Q: The target is a bacterial YgjP-like metallopeptidase domain-containing protein: MSEVNSKNRFKQRVHEWAEKLDVQVVWLGVRPMKNKWASCSTEGHLNFNTELLDMDEPVWDYVIVHELLHFSVPNHGKLWKSLMRAHLGEYEACEKELRQKVQNKI

The starting binder is a nanobody: QLQLVESGGGLVQAGGSLRLSCTASGSARRMGWFRQGPGKEREFVAYITVKTGSAYYADSVKGRFTISRDNAKNTLYLQMNSLKSEDTAVYYCAASEGGIFSGLVWGKGTRVTVSS

Predicted starting complex, target first:
């Protein structure tokens, strides 16, 4: 029951970001994933790891914006970082936290 | 066919202000400004989503520049305050209907020179 409520809140947050950025999400899934937090296709199909549901909204925002920027097709690393900071501000702590959690599982 | 025309560039002293304008001849979902300084790569400055008016800025201009749009005139603005010599560049208006920074249409640019 709390997972269903968190899943709905997470999906709502994805749609809030997508509307704010005017990005079309073709399909959205939240499911167990190994060794990754999210995935996206160039066709707009997004999947997010259910493990994110236990995390705070800043971590959600980091992963969501990271994946929504993939709709723009990968660009130069400098432009990507500039856009991440433009949307999230200082995001590097969230990035480090998520990398460490993947390492601890492997 | 979407066309973009910039204006408002010029010579200004450090600490001064300029306002750039960009008039569009069609519809876009996102509009923004990029700039290219001498010998440098073109870099992102700011953008706004047309539908929601959400604005986003590169770190180097945050707090000094303000992007805005007049929907009735289909005109994008960049208010540039507290200008620095590092802001010297050709400023390009850009717009897209697709994904963020995908399929961009560019203006010809307007030159900004900041003297110390």
């Amino acid at each position: 029951m709390s997972e269903v409520n968190s899943k709905n809140r997470f999906k709502q947050r994805v749609h809030e970001w997508a509307e704010k950025l005017d990005v079309q999400v073709v399909w959205l899934g939240v499911r167990p994933m190994k060794n990754k937090w999210a995935s996206c296709s160039t066709e707009g199909h997004l999947n997010f790891n259910t493990e994110l549901l236990d995390m705070d909204e800043p971590v959600w925002d980091y992963v969501i914006v990271h994946e929504l920027l993939h709709f723009s097709v990968p660009n130069h690393g400098k432009l990507w970082k500039s856009l991440m900071r433009a949307h999230l501000g200082e995001y590097e702590a969230c990035e480090k936290e998520l990398r460490q959690k993947v390492q601890n599982k492997i | 066919q979407l066309q973009l025309v910039e204006s408002g560039g010029g010579l200004v002293q450090a600490g001064g202000s300029l306002r750039l304008s960009c008039t569009a001849s069609g519809s876009a979902r996102r509009m923004g400004w990029f700039r290219q300084g001498p010998g440098k790569e073109r870099e992102f400055v700011a953008y706004i989503t047309v539908k929601t008016g959400s604005a986003y800025y590169a770190d180097s201009v945050k707090g000094r520049f303000t992007i805005s749009r007049d929907n009735a005139k289909n005109t994008l603005y960049l208010q540039m305050n507290s200008l620095k010599s590092e802001d010297t560049a050709v400023y390009y208006c850009a717009a897209s209907e697709g994904g963020i920074f995908s399929g961009l249409v560019w203006g010809k640019g307007t030159r900004v020179t900041v003297s110390s």

How does it sit on the target?

A: All structures and outcomes here are a structural model's predictions, plausible but untested by experiment. Residues are numbered sequentially along each chain, not by an antibody scheme.

The nanobody covers two neighbouring patches. At one, where a target helix ends in a loop, binder Arg29 forms a salt bridge with Asp22, Arg30 hydrogen-bonds to the backbone of Leu21 and Asp22, and Thr52 to that of Lys20. At the other, binder Phe44, Tyr47 and Phe101 lie against a helix carrying target Leu83, Ala86 and His87, while binder Asp59 and Lys62 hold its Arg85. Binder Tyr56 spans both patches, and Ile100 reaches target Leu21 and Ser72.

Q: What does Tyr47→Phe do to the binder?

A: The mutant is far inferior by the score, so the start remains the incumbent, the best design so far. Tyr47 rests against target Leu83 and His87 and hydrogen-bonds to His87. Phenylalanine keeps the ring but lacks the hydroxyl, and the mutant has no reliable placement, which suggests that the bond matters.

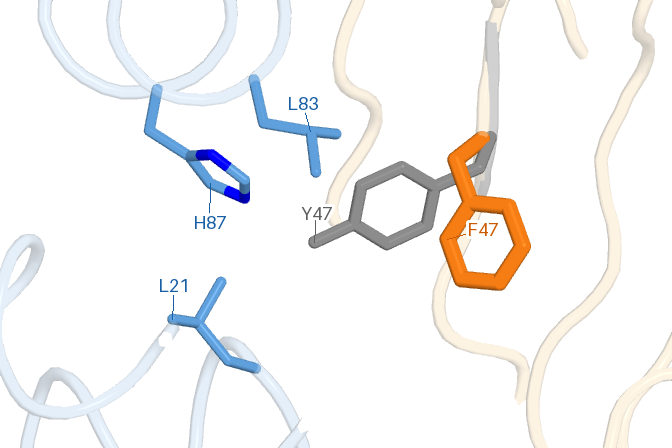
Tyr47→Phe laid onto the earlier design's pose, with the old side chain gray, the new one orange, and target Leu21, Leu83 and His87 blue. Throughout, dashed lines are the polar contacts of just the one model drawn; the description keeps to bonds found in a majority of the models.

Q: What about Thr52→Ile?

A: It is superior by the score and becomes the incumbent. Threonine's hydrogen bond to the target's Lys20 backbone gives way to isoleucine packing against that residue. Binder Ser54 picks up a bond to the same backbone, while Tyr56 loses touch with Lys20. The gain may come from adding nonpolar contact while a neighbour takes over the polar role.

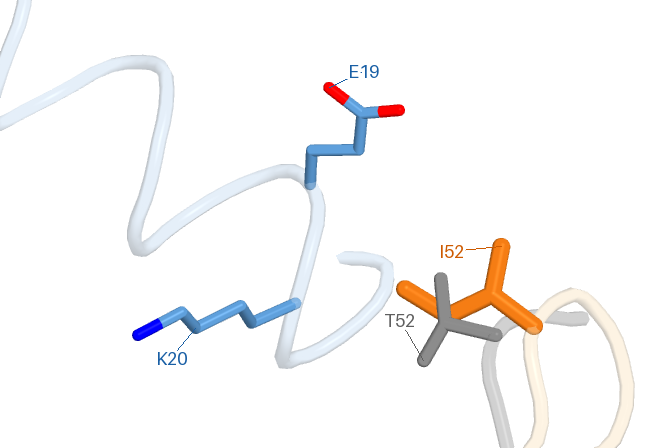
Thr52→Ile beside target Glu19 and Lys20.

Q: How does Tyr47→Thr fare on that background?

A: By the score it is far inferior. Tyrosine's packing and hydrogen bond with target His87 are probably beyond the reach of threonine's short side chain, though the mutant's position is too uncertain to show this.

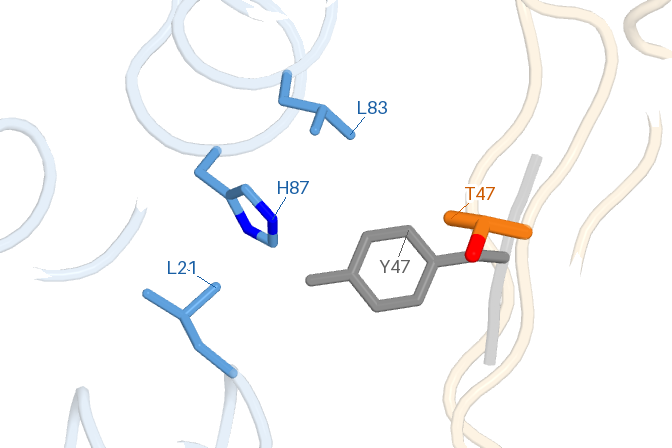
Tyr47→Thr with target Leu21, Leu83 and His87.

Q: And Arg30→Tyr?

A: This mutant is far superior by the score and is carried forward. Tyrosine keeps the hydrogen bonds to the backbone of target Leu21 and Asp22, and also lies against Asp22. Elsewhere, binder Phe101 gains contact with target Leu79, and Ile100 loses it with Val23. A rigid ring plausibly fits this loop better than a flexible, charged chain.

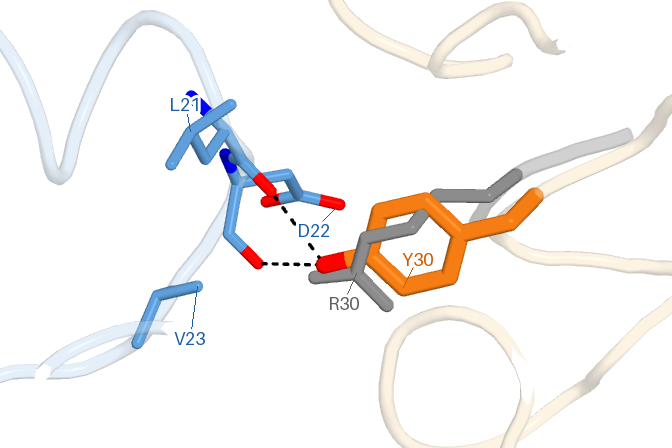
Arg30→Tyr next to target Leu21, Asp22 and Val23.

Q: What happens with Tyr30→Arg/Ile52→Ser?

A: The pair is far inferior by the score. It removes the ring from target Asp22 and the isoleucine that grazes Glu19 and Lys20, and no dependable binding arrangement emerges. The previous comparison suggests that restoring arginine is costly, but serine's share is not isolated.

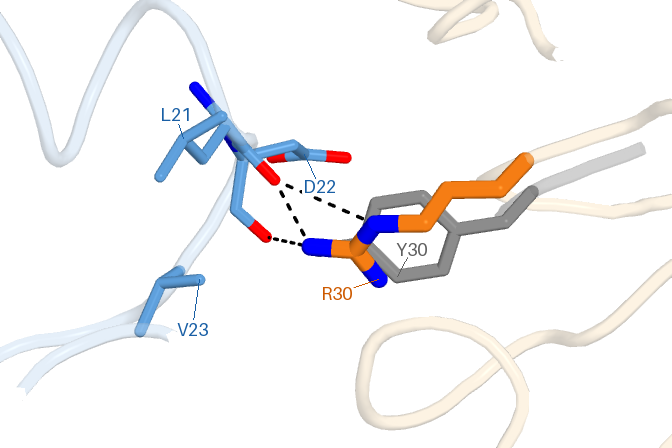
The Tyr30→Arg mutation with target Leu21, Asp22 and Val23.

Q: How about Tyr47→Ile?

A: It is far inferior to the incumbent by the score. Isoleucine is hydrophobic, but offers neither tyrosine's flat face for target Leu83 and His87 nor its hydrogen bond to His87. That may be why the model cannot settle on a complex.

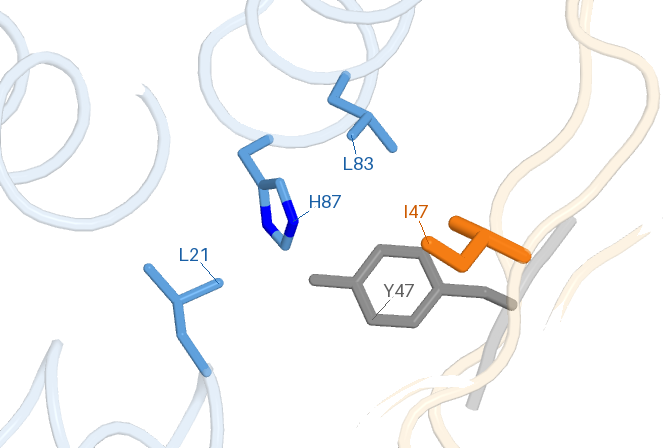
Tyr47→Ile near target Leu21, Leu83 and His87.

Q: What comes of Ser54→Asp/Tyr56→Asp?

A: The score marks this mutant as far inferior, and its placement is uncertain. In the incumbent, Ser54 bonds to the target's Lys20 backbone and Tyr56 covers Leu21, Ala86 and His87. Carboxylates are probably poor partners for backbone carbonyls and a largely nonpolar surface, but neither mutation can be blamed individually.

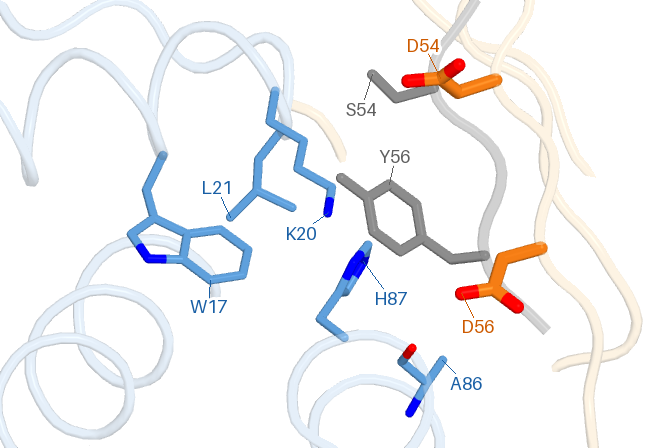
Ser54→Asp/Tyr56→Asp with target Trp17, Lys20, Leu21, Ala86 and His87.

Q: Where does Tyr30→His land?

A: It is inferior by the score. Histidine still lies against target Asp22 and bonds to the Leu21 backbone, but loses the bond to the Asp22 backbone, perhaps because it is shorter. New contacts from binder Ile52 to target Glu19, and from Ile100 to Leu21 and Val23, apparently do not compensate.

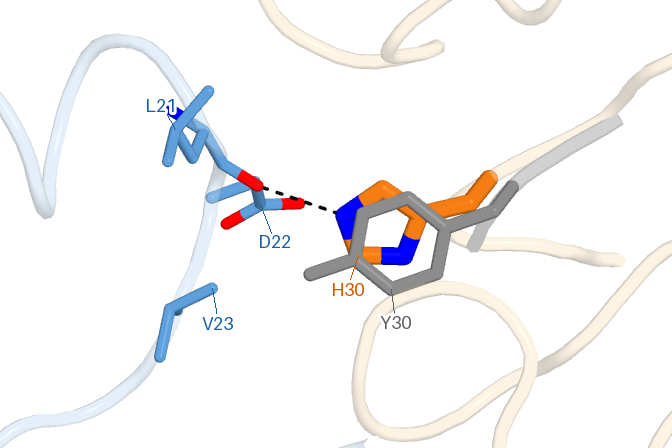
Tyr30→His beside target Leu21, Asp22 and Val23.

Q: And Ile52→Arg?

A: The two are about level by the score, so isoleucine stays. Where isoleucine only brushes target Glu19 and Lys20, arginine lies along Glu19 and forms a salt bridge with it. Such a bridge may repay little more than the cost of shedding water and ordering a long side chain.

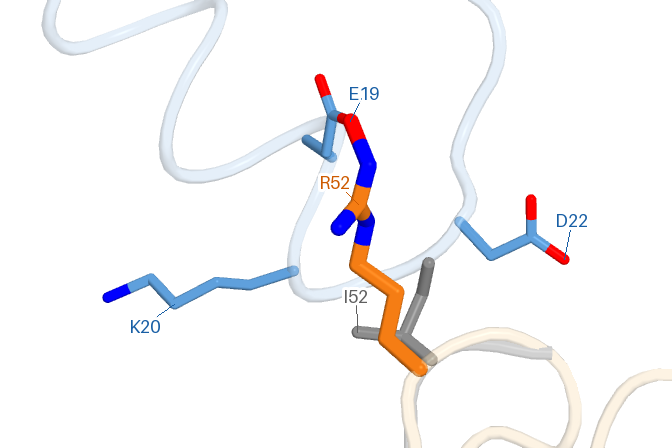
Ile52→Arg with target Glu19, Lys20 and Asp22.

Q: What is the effect of Arg29→Tyr?

A: By the score, the mutant is far inferior. Arg29 grips target Asp22 through both a salt bridge and a backbone hydrogen bond. Tyrosine cannot supply the charge, and the binder is no longer placed with confidence, so this pairing is probably an anchor.

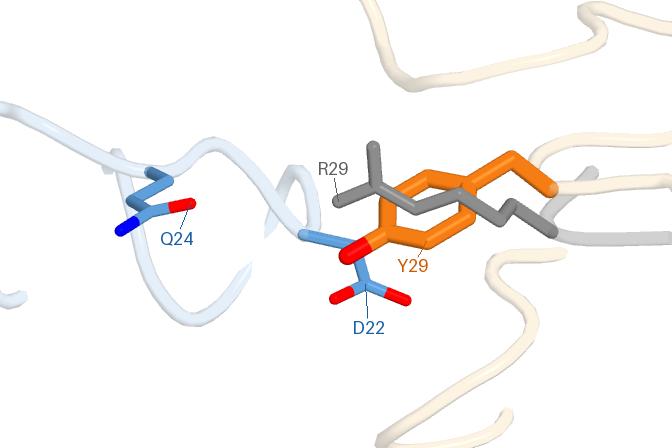
Arg29→Tyr near target Asp22 and Gln24.

Q: How does Ile52→Asp compare?

A: It is far inferior by the score, with no trustworthy pose. Isoleucine's contact with target Glu19 and Lys20 is light, so lost packing seems an incomplete explanation. A negative charge close to target Glu19 and Asp22 may be repelled.

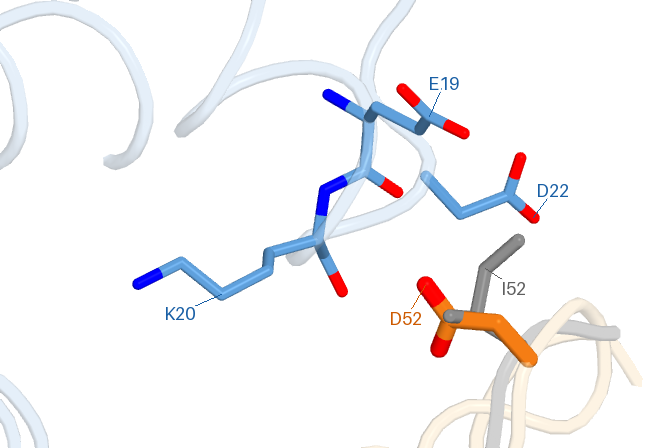
Ile52→Asp laid onto the earlier design's pose, with target Glu19, Lys20 and Asp22.

Q: What about Tyr47→Gln?

A: This too is far inferior by the score, and its contacts cannot be read reliably. Glutamine can hydrogen-bond, but has no ring to set against target Leu83 and His87. Taken with phenylalanine, threonine and isoleucine, it suggests that the site needs ring and hydroxyl together.

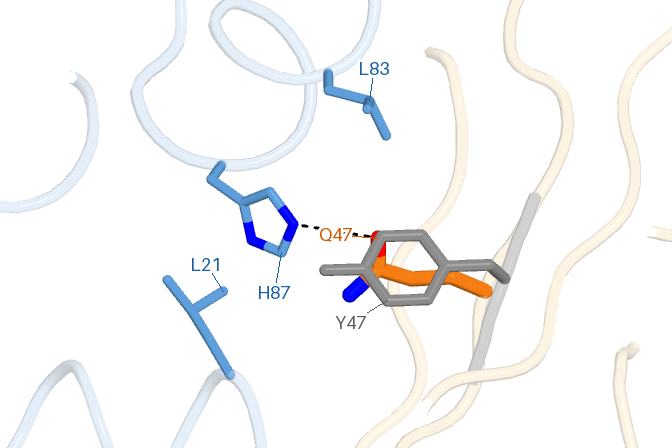
Tyr47→Gln beside target Leu21, Leu83 and His87.

Q: What does Thr49→Val/Ile52→Thr give?

A: A design that is superior by the score, and both mutations enter the incumbent. Valine touches target Leu21 as Thr49 does, with a methyl replacing the hydroxyl. Thr52 trades isoleucine's glancing contacts for packing on target Lys20 and a bond to its backbone. Valine may suit the nonpolar leucine better, and threonine trails isoleucine at 52 in the earlier comparison, but the background differs, so credit stays with the pair.

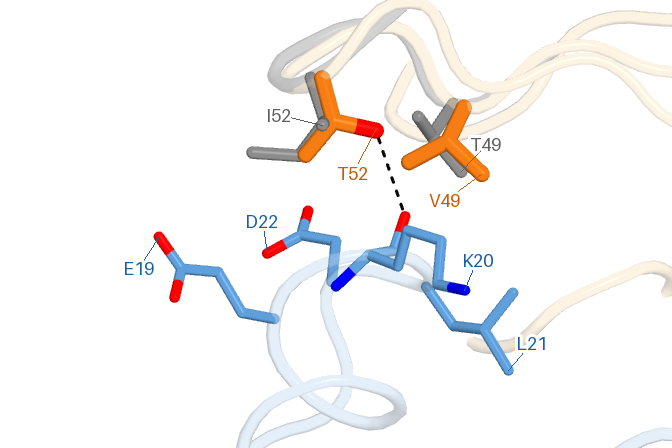
Thr49→Val/Ile52→Thr with target Glu19, Lys20, Leu21 and Asp22.

Q: And Ser102→Glu?

A: The score is essentially unchanged, and the mutation is not kept. Neither side chain makes lasting contact with the target, which probably explains the indifference.

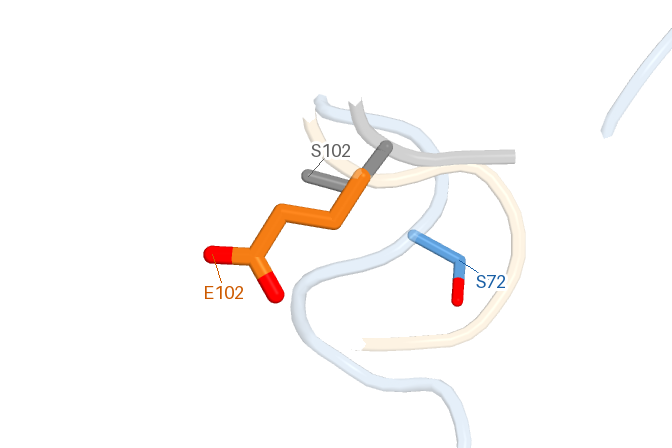
Ser102→Glu shown with target Ser72.

Q: How does Tyr30→Lys do?

A: It comes out inferior by the score. Lysine keeps the hydrogen bonds to the backbone of target Leu21 and Asp22, but binder Arg29 loses its own bond to the Asp22 backbone. The stiffer tyrosine may help hold its neighbour in place.

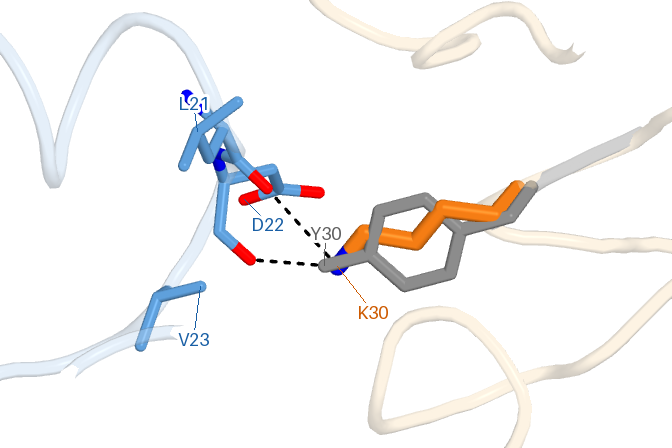
Tyr30→Lys next to target Leu21, Asp22 and Val23.

Q: What happens with Ser54→Phe?

A: It roughly ties with the incumbent by the score, and serine stays. A hydrogen bond to the target's Lys20 backbone is exchanged for packing against the same residue, apparently an even trade.

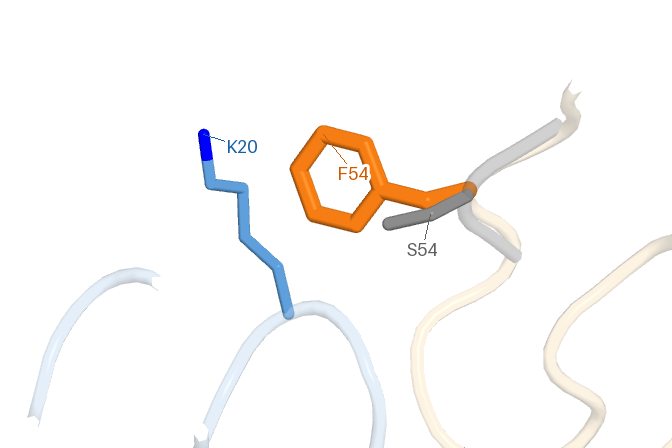
Ser54→Phe beside target Lys20.

Q: What about Gly99→Asn/Ile100→Leu?

A: The mutant is comparable by the score, so neither change is adopted. Gly99 skims target Ser72, and asparagine only skims Phe71 and Ser72. Binder residue 100 bonds to Ser72 through its own backbone, which leucine does just as isoleucine does.

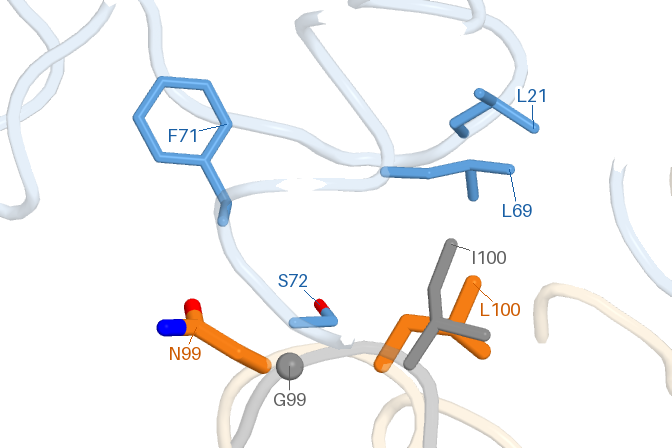
Gly99→Asn/Ile100→Leu with target Leu21, Leu69, Phe71 and Ser72.

Q: And Tyr30→Phe?

A: Phenylalanine is inferior by the score. Its ring rests against target Leu21 and Asp22, but tyrosine's hydrogen bonds to their backbone are gone. Packing alone seems unable to replace the hydroxyl.

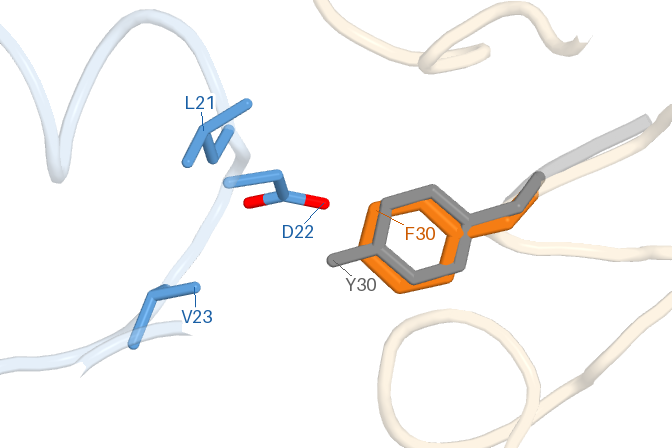
Tyr30→Phe near target Leu21, Asp22 and Val23.

Q: Which design is best overall?

A: The incumbent produced by Thr49→Val/Ile52→Thr: QLQLVESGGGLVQAGGSLRLSCTASGSARYMGWFRQGPGKEREFVAYIVVKTGSAYYADSVKGRFTISRDNAKNTLYLQMNSLKSEDTAVYYCAASEGGIFSGLVWGKGTRVTVSS

It is far superior to the start by the score, and its interface is predicted with confidence. Because position 52 returns to threonine, the net change is just Arg30→Tyr/Thr49→Val.

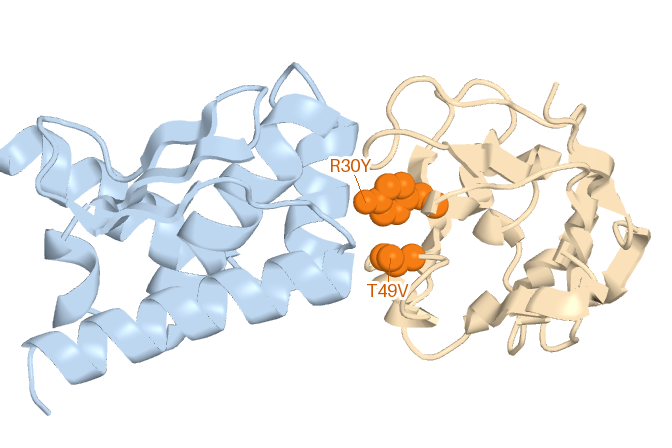
The whole final complex, with the target pale blue, the binder pale orange, and the side chains that differ from the start as orange spheres.

Q: What does this target want from a binder?

A: The predictions favor tyrosine at binder positions 30 and 47, combining ring and hydroxyl against the target's Leu21–Asp22 backbone and its His87, respectively. They also favor Arg29 paired with target Asp22, and Val49 with Thr52 against target Leu21 and Lys20.

In the modelled interface, binder Phe44, Tyr56 and Phe101 provide aromatic cover for the surface around target Leu21, Leu79, Leu83 and Ala86, while binder Asp59 and Lys62 hold Arg85, though none of these is varied alone. Binder positions 54, 99, 100 and 102 can tolerate some change, and 52 also accepts isoleucine or arginine.

The predictions argue against replacing Tyr30 or Tyr47, even with phenylalanine, against giving up Arg29's salt bridge, and against aspartate at 52 or at 54 and 56 together.